Scientist: The target is a TerB family tellurite resistance protein from Cyanophyceae, possibly a single domain of it: MDIQRPNAQPLSPDDELQLSKLKATIERAIADGRITSQELQSIKAVMWADGKVMPQELDLIRTLIHEKIAKDELIYEWY

The starting binder is this nanobody: QVQLVESGGGSVQAGGSLRLSCAASGQTSIIFDMGWFRQAPGKEREGVAALLKLLGFAYYADSVKGRFTVSLDNAKNTVYLQMNSLKPEDTALYYCAASTSGGRLSLSVSGFDYWGQGTQVTVSA

In silico complex, binder last:
Amino acid sequence: MDIQRPNAQPLSPDDELQLSKLKATIERAIADGRITSQELQSIKAVMWADGKVMPQELDLIRTLIHEKIAKDELIYEWY
Amino acid sequence: QVQLVESGGGSVQAGGSLRLSCAASGQTSIIFDMGWFRQAPGKEREGVAALLKLLGFAYYADSVKGRFTVSLDNAKNTVYLQMNSLKPEDTALYYCAASTSGGRLSLSVSGFDYWGQGTQVTVSA
């Protein structure tokens, strides 16, 4: 996906709402610098709510959670 | 650096089952996806099944849906491939693979950064 191409097919309003909801859920979960297995399950439930997972949702997981864990900016608590 | 070690390959008659294992070691926190690819003689390496490590979302090639199941044991950093209802066309060298940047739920070879040595699966008629 290239946000520099205005003729790319835009996300539907429902898809944009879903992404906003997911981002907010992730940001709340990571606000204290920690993320738990329970919080990941809640994030998973939000992603699955409409029965599909968009590439943009995976981008949010990668940038807000995975990369931060890899850089020691977020602690994953496996309990 | 990540090391991947496969096990569980072997020979089985058509209709049979096998379970492959792949243990990941090293910097396993950098792994985003883990999965399985296969290559038959004279064919291109093709994706079989994988999952997103943090969330456990599994995804499959159409040719194996309903027959193969990928799963993960996070405590052991080990991914499994349960192969049921095996067919002779499943005969191949099976590779474990890991991606550090995310495969976008795609089974593309170019999306995976680390590879095991492979384990042979042979299905006889």

How does it sit?

Colleague: Mostly against the target's helices. Numbering each chain sequentially, CDR1's Ile30 makes a backbone hydrogen bond to target His66, while Phe32 rests on target Arg62 and His66. In CDR2, Leu54 meets target Ile65 and His66, and Phe57 meets target Val53. Neighbouring Leu55 lies against the target's Leu40, Met47 and Ile61, with a backbone hydrogen bond to its Lys44. CDR3's Leu105 touches target Leu58. All structures and binding outcomes here are computed predictions, not measurements.

Scientist: What happens with phenylalanine 32 to asparagine plus threonine 100 to glutamine?

Colleague: Predicted affinity is lower. Phe32 covered target Arg62 and His66, while Thr100 in CDR3 only grazed His66. The variant cannot be placed reliably. Losing the ring may matter, but the substitutions aren't separated.

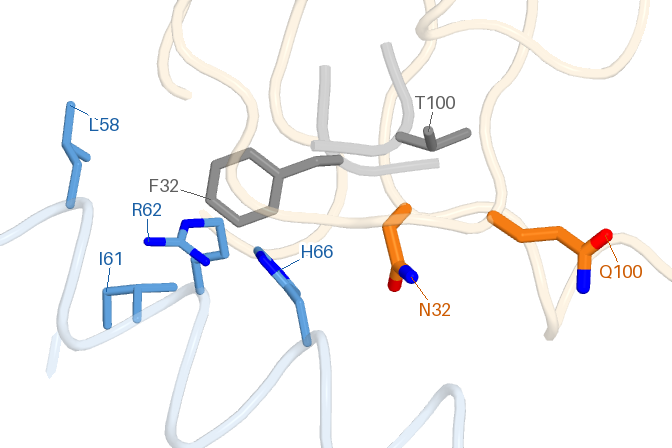
Phenylalanine 32 to asparagine and threonine 100 to glutamine near target Arg62 and His66, with old side chains gray, new ones orange and target residues blue. Dashes in these pictures mark polar contacts in a single prediction; the text goes by what most predictions agree on, which may be fewer bonds.

Scientist: And phenylalanine 32 to tyrosine with arginine 104 to methionine?

Colleague: Predicted affinity is about the same. Tyr32 keeps the ring's contacts and adds a hydrogen bond to the backbone of target Leu58. In CDR3, Arg104 brushed target Pro55 and Leu58; methionine brushes only Pro55. The starting design stays.

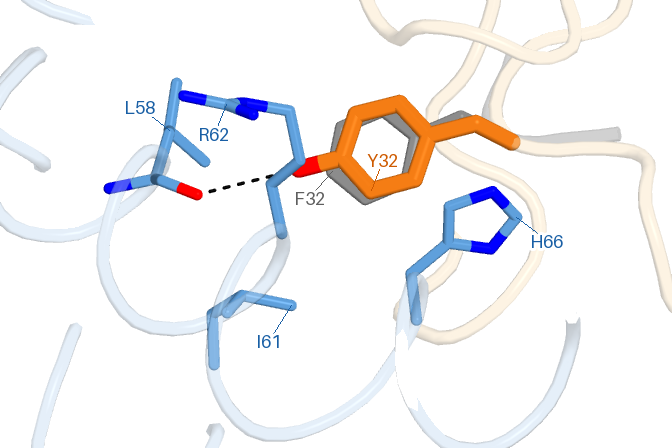
Phenylalanine 32 to tyrosine, with target Leu58, Arg62 and His66.

Scientist: What about serine 101 to proline?

Colleague: That is predicted to weaken binding. Ser101 hardly touched target Arg62, yet the variant has no dependable pose. Proline restricts the backbone and removes its amide hydrogen, which might disturb CDR3.

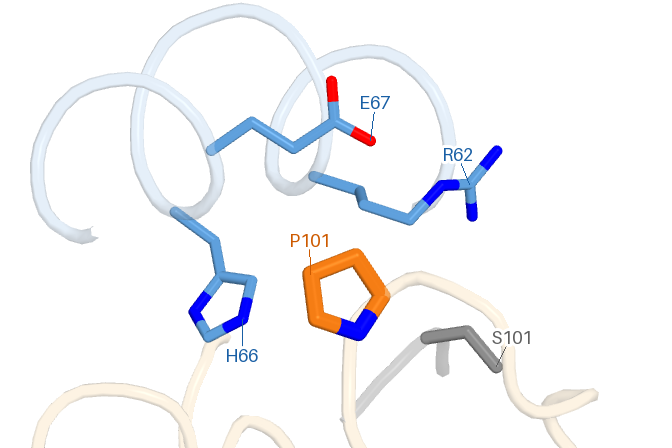
Serine 101 to proline, overlaid on the earlier pose, near target Arg62, His66 and Glu67.

Scientist: Leucine 52 to phenylalanine?

Colleague: Predicted affinity drops. Leu52 in CDR2 only skimmed target Leu58, and with phenylalanine the placement becomes uncertain. Perhaps the ring is too bulky there.

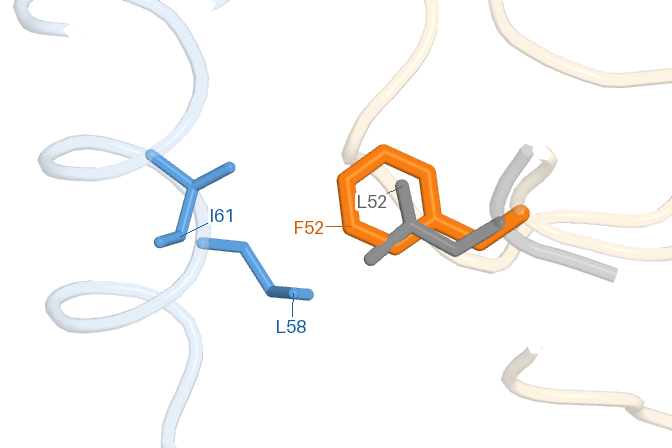
Leucine 52 to phenylalanine, beside target Leu58 and Ile61.

Scientist: How about serine 29 to lysine with arginine 104 to tyrosine?

Colleague: The pair is predicted to strengthen binding. Ser29 in CDR1 grazed target His66, whereas lysine reaches Asp72 in a target loop and forms a salt bridge. Tyr104 replaces arginine's glancing contacts by lying against target Arg62 and hydrogen bonding to it. The pose shifts: Ile30 loses its backbone bond, and Phe32 trades target Arg62 for Ile69 and Ala70. Either substitution could be responsible, and both carry forward in the best design so far.

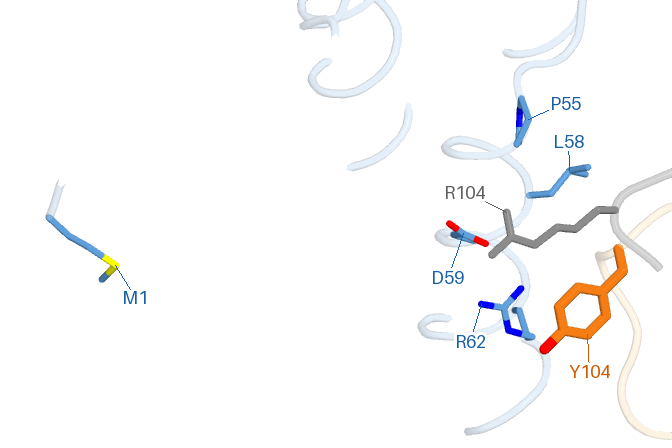
Arginine 104 to tyrosine, with target Pro55, Leu58, Asp59 and Arg62.

Scientist: From there, lysine 29 to isoleucine and tyrosine 104 to tryptophan?

Colleague: Predicted affinity is much lower, and no trustworthy pose emerges. Isoleucine cannot form the salt bridge to target Asp72, and tryptophan is bulkier and lacks the hydroxyl tyrosine offered near target Arg62. Either could hurt.

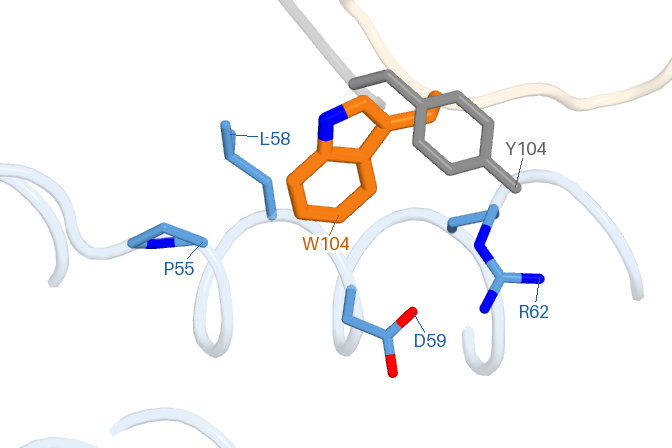
Tyrosine 104 to tryptophan, with target Pro55, Leu58, Asp59 and Arg62.

Scientist: What does phenylalanine 57 to glutamine do?

Colleague: It is predicted to strengthen binding greatly. In the best design so far, Phe57 lay against target Lys44, Met47, Trp48 and Val53. Glutamine keeps Lys44 and Trp48 and adds a hydrogen bond to the lysine, so a slim, polar side chain seems to suit this spot.

The pose shifts again, which may contribute. Ile30 regains its bond to target His66, Phe32 leaves target Ile69 and Ala70 for Ile61 and Arg62, and Leu55 lets go of target Ile61. Gln57 joins Lys29 and Tyr104 in the best design so far.

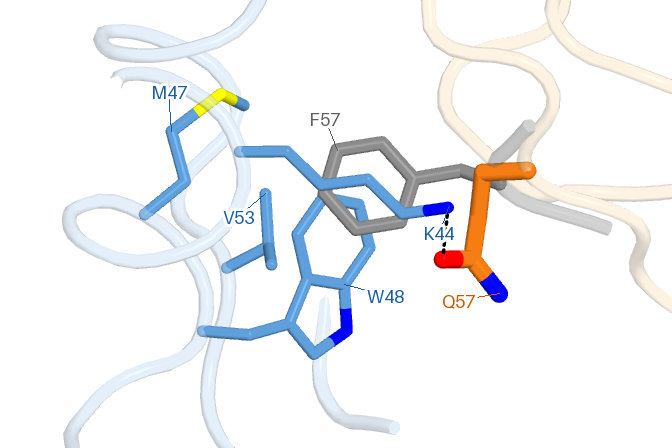
Phenylalanine 57 to glutamine, with target Lys44, Met47, Trp48 and Val53.

Scientist: And glutamine 57 to glutamate?

Colleague: Predicted affinity falls sharply. Glutamate keeps the packing, forms a salt bridge with target Lys44 and hydrogen bonds to target Trp48, although Leu105 loses target Leu58. Those contacts don't readily explain the fall. One possibility is that shielding a charge from water costs more than the bridge repays.

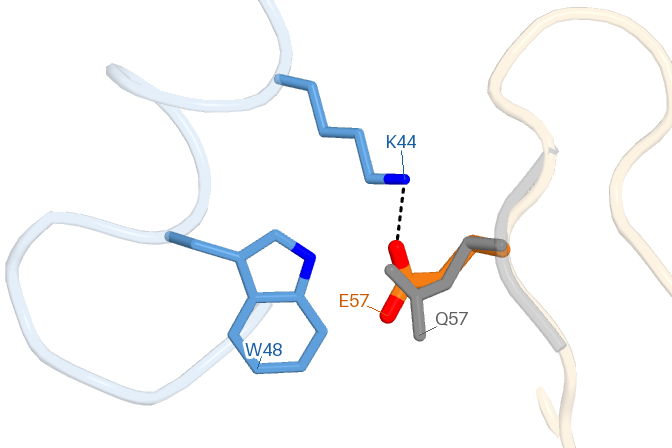
Glutamine 57 to glutamate, with target Lys44 and Trp48.

Scientist: Leucine 55 to glutamate?

Colleague: This is predicted to weaken binding severely. Leu55 nestled against target Leu40, Lys44 and Met47, and the variant has no reliable placement. A carboxylate probably fits poorly on that largely greasy patch, even with a lysine nearby.

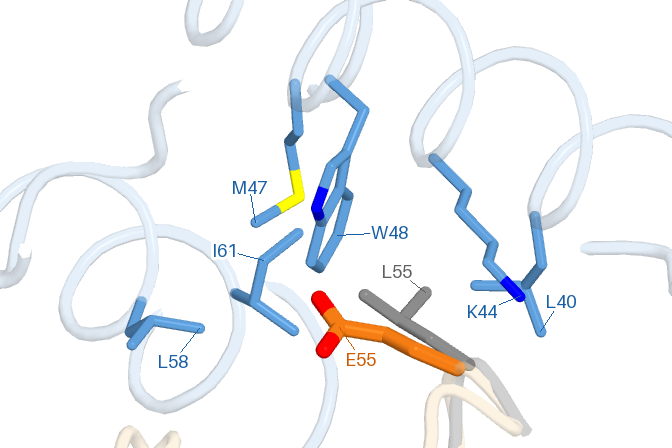
Leucine 55 to glutamate, overlaid on the earlier pose, with target Leu40, Lys44 and Met47.

Scientist: What about glutamine 57 to tyrosine with tyrosine 104 to lysine?

Colleague: Predicted affinity is far lower. Tyr57 touches target Ile3 and Trp48 but gives up the Lys44 bond. Tyr104 had settled on target Pro55, Leu58 and Asp59, hydrogen bonding to Asp59; lysine finds no lasting partner. The pose moves, and Leu105 loses target Trp48 and Val53. The blame can't be divided.

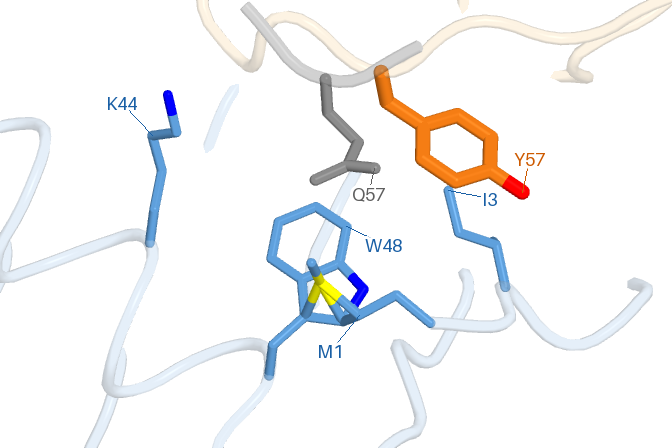
Glutamine 57 to tyrosine, with target Ile3, Lys44 and Trp48.

Scientist: Leucine 55 to tyrosine together with glycine 56 to serine?

Colleague: Together they are predicted to weaken binding substantially. Tyr55 keeps target Leu40 and Lys44, including the backbone bond, but exchanges Met47 for Ile61. Ser56, like glycine, just grazes target Lys44, and Leu54 loses target Ile65. The larger ring or the loss of glycine's flexibility might strain CDR2.

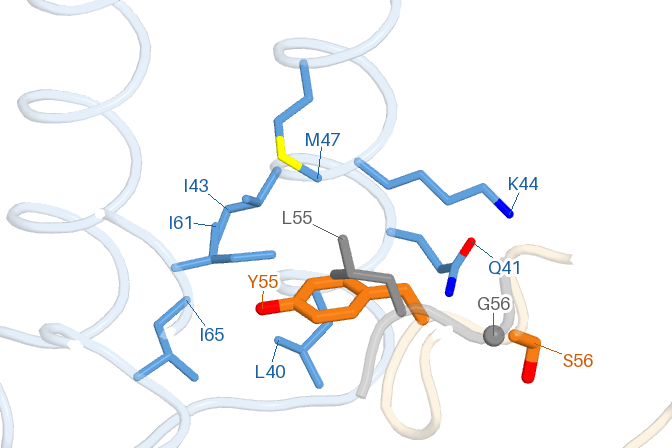
Leucine 55 to tyrosine and glycine 56 to serine, with target Leu40, Lys44, Met47 and Ile61.

Scientist: How does serine 101 to aspartate fare?

Colleague: Predicted affinity is lower. Ser101 now makes a backbone hydrogen bond to target Arg62. Aspartate keeps it without adding a salt bridge, and Thr100 gains a backbone bond to target His66. The contacts leave the decline unexplained.

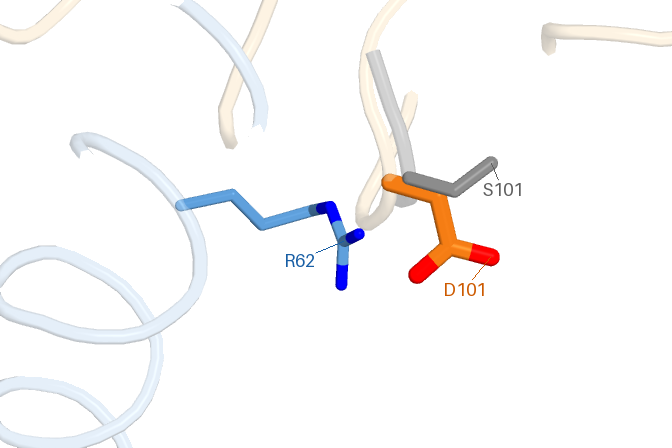
Serine 101 to aspartate, beside target Arg62.

Scientist: And lysine 29 to leucine?

Colleague: It is predicted to weaken binding considerably. Lysine lay against target Ala70 and paired with Asp72, while leucine only touches Ile69. Tyr104 also swaps target Leu58 for Pro6. Since this substitution comes alone, it suggests that the charge pair matters.

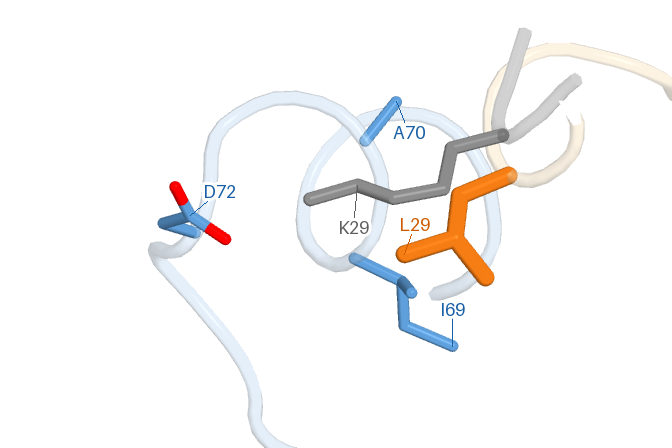
Lysine 29 to leucine, with target Ile69, Ala70 and Asp72.

Scientist: Leucine 52 to glycine plus serine 106 to histidine?

Colleague: Predicted affinity is much lower. Glycine loses leucine's faint touch on target Leu58, and position 106 in CDR3 has no steady contact either way. Yet Gln57 loses target Lys44, and Leu54 loses target Leu40. The effect looks indirect, perhaps through loop shape, and could come from either substitution.

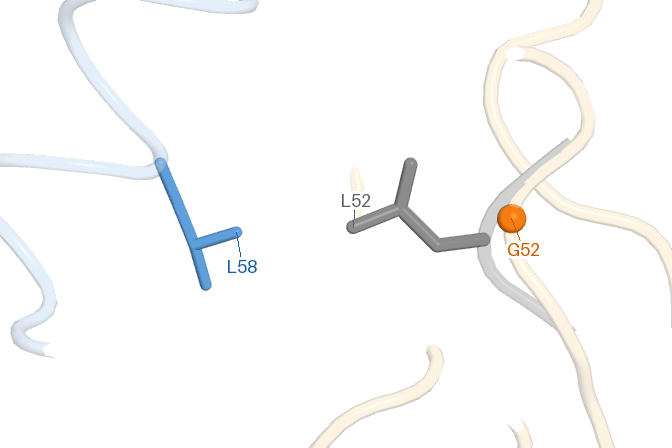
Leucine 52 to glycine, near target Leu58.

Scientist: What about isoleucine 30 to valine with leucine 105 to lysine?

Colleague: These are predicted to weaken binding. Val30 preserves the backbone bond to target His66. Leu105 covered target Trp48, Val53 and Leu58; lysine instead pairs with target Asp59, close to the like charge of Arg62. The binder's Lys65 gains a salt bridge to target Asp2, but Gln57 loses target Lys44. Lost hydrophobic packing is a plausible cause, though not isolated.

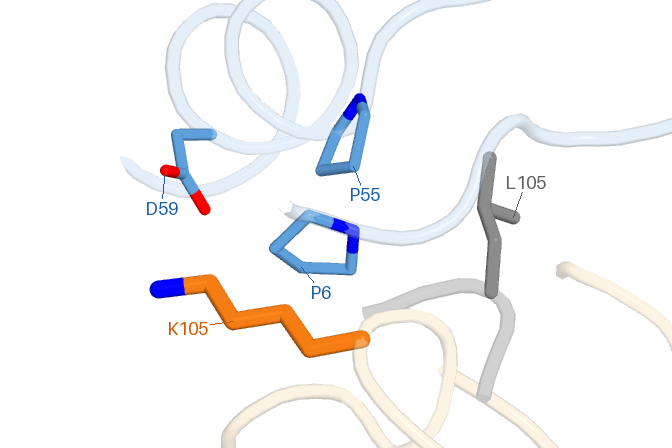
Leucine 105 to lysine, with the old binder overlaid on the new pose, near target Pro55 and Asp59.

Scientist: Glutamine 57 to isoleucine and leucine 105 to glycine?

Colleague: Predicted affinity drops steeply. Ile57 touches target Ile3 and Met47 in place of Lys44 and Trp48, and its side chain cannot hydrogen bond. Gly105 abandons leucine's hydrophobic patch and merely brushes target Ile3. Both losses could contribute.

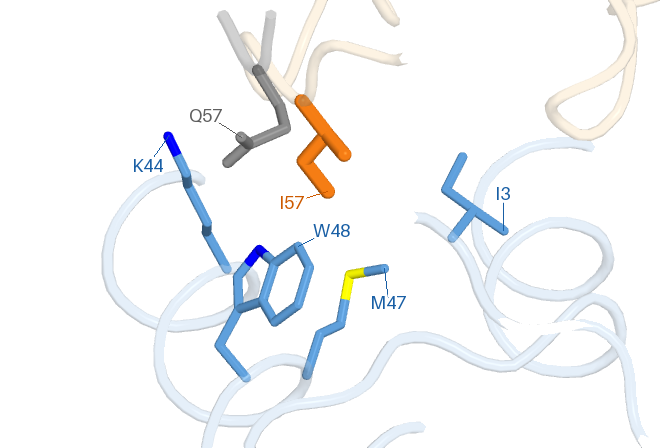
Glutamine 57 to isoleucine, with target Ile3, Lys44, Met47 and Trp48.

Scientist: And glutamine 57 to lysine with leucine 105 to phenylalanine?

Colleague: Predicted affinity is lower. Phe105 retains leucine's partners, while Lys57 keeps target Trp48 but loses target Lys44, which would tend to repel it. That points toward position 57, without clearing the phenylalanine.

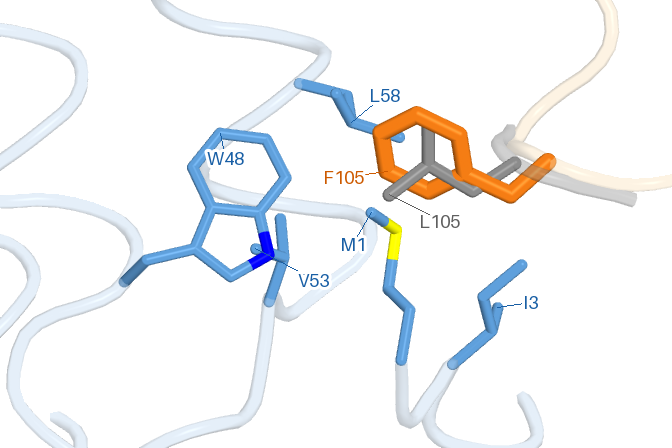
Leucine 105 to phenylalanine, with target Trp48, Val53 and Leu58.

Scientist: Which design is best overall?

Colleague: The one combining serine 29 to lysine, phenylalanine 57 to glutamine and arginine 104 to tyrosine: QVQLVESGGGSVQAGGSLRLSCAASGQTKIIFDMGWFRQAPGKEREGVAALLKLLGQAYYADSVKGRFTVSLDNAKNTVYLQMNSLKPEDTALYYCAASTSGGYLSLSVSGFDYWGQGTQVTVSA

Its predicted affinity is far higher than the starting design's, with moderate confidence in the modelled interface.

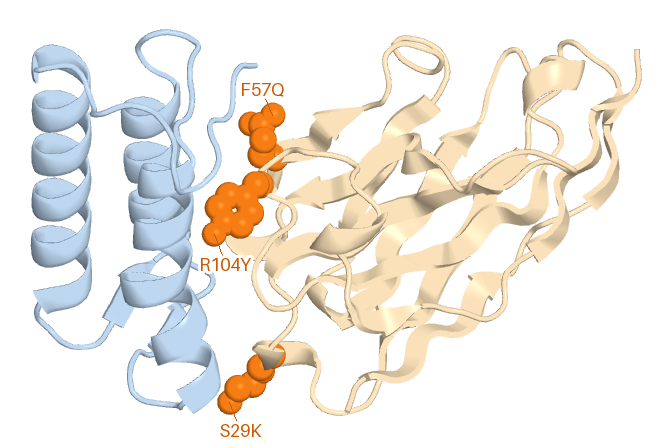
The final complex, with the target pale blue, the binder pale orange and side chains that differ from the start as orange spheres.

Scientist: So what does this target want from a binder?

Colleague: The predictions favor hydrophobic packing supported by specific polar contacts. Binder Leu54 and Leu55 cover the target around Leu40, Met47 and Ile65, Leu105 covers its Trp48, Val53 and Leu58, and an aromatic ring at 32 lies over its Arg62 and His66. Binder Ile30 and Ser101 add backbone hydrogen bonds.

The clearest preferences are neutral glutamine at 57, facing target Lys44, and positive lysine at 29, facing target Asp72. Tyrosine at 104 appears to suit target Pro55, Leu58 and Asp59, though it is never changed alone.

The predictions argue against glutamate at 55 or 57, leucine at 29, proline or aspartate at 101, and phenylalanine at 52. Less certainly, they discourage lysine or glycine at 105. A new salt bridge is no guarantee of higher predicted affinity.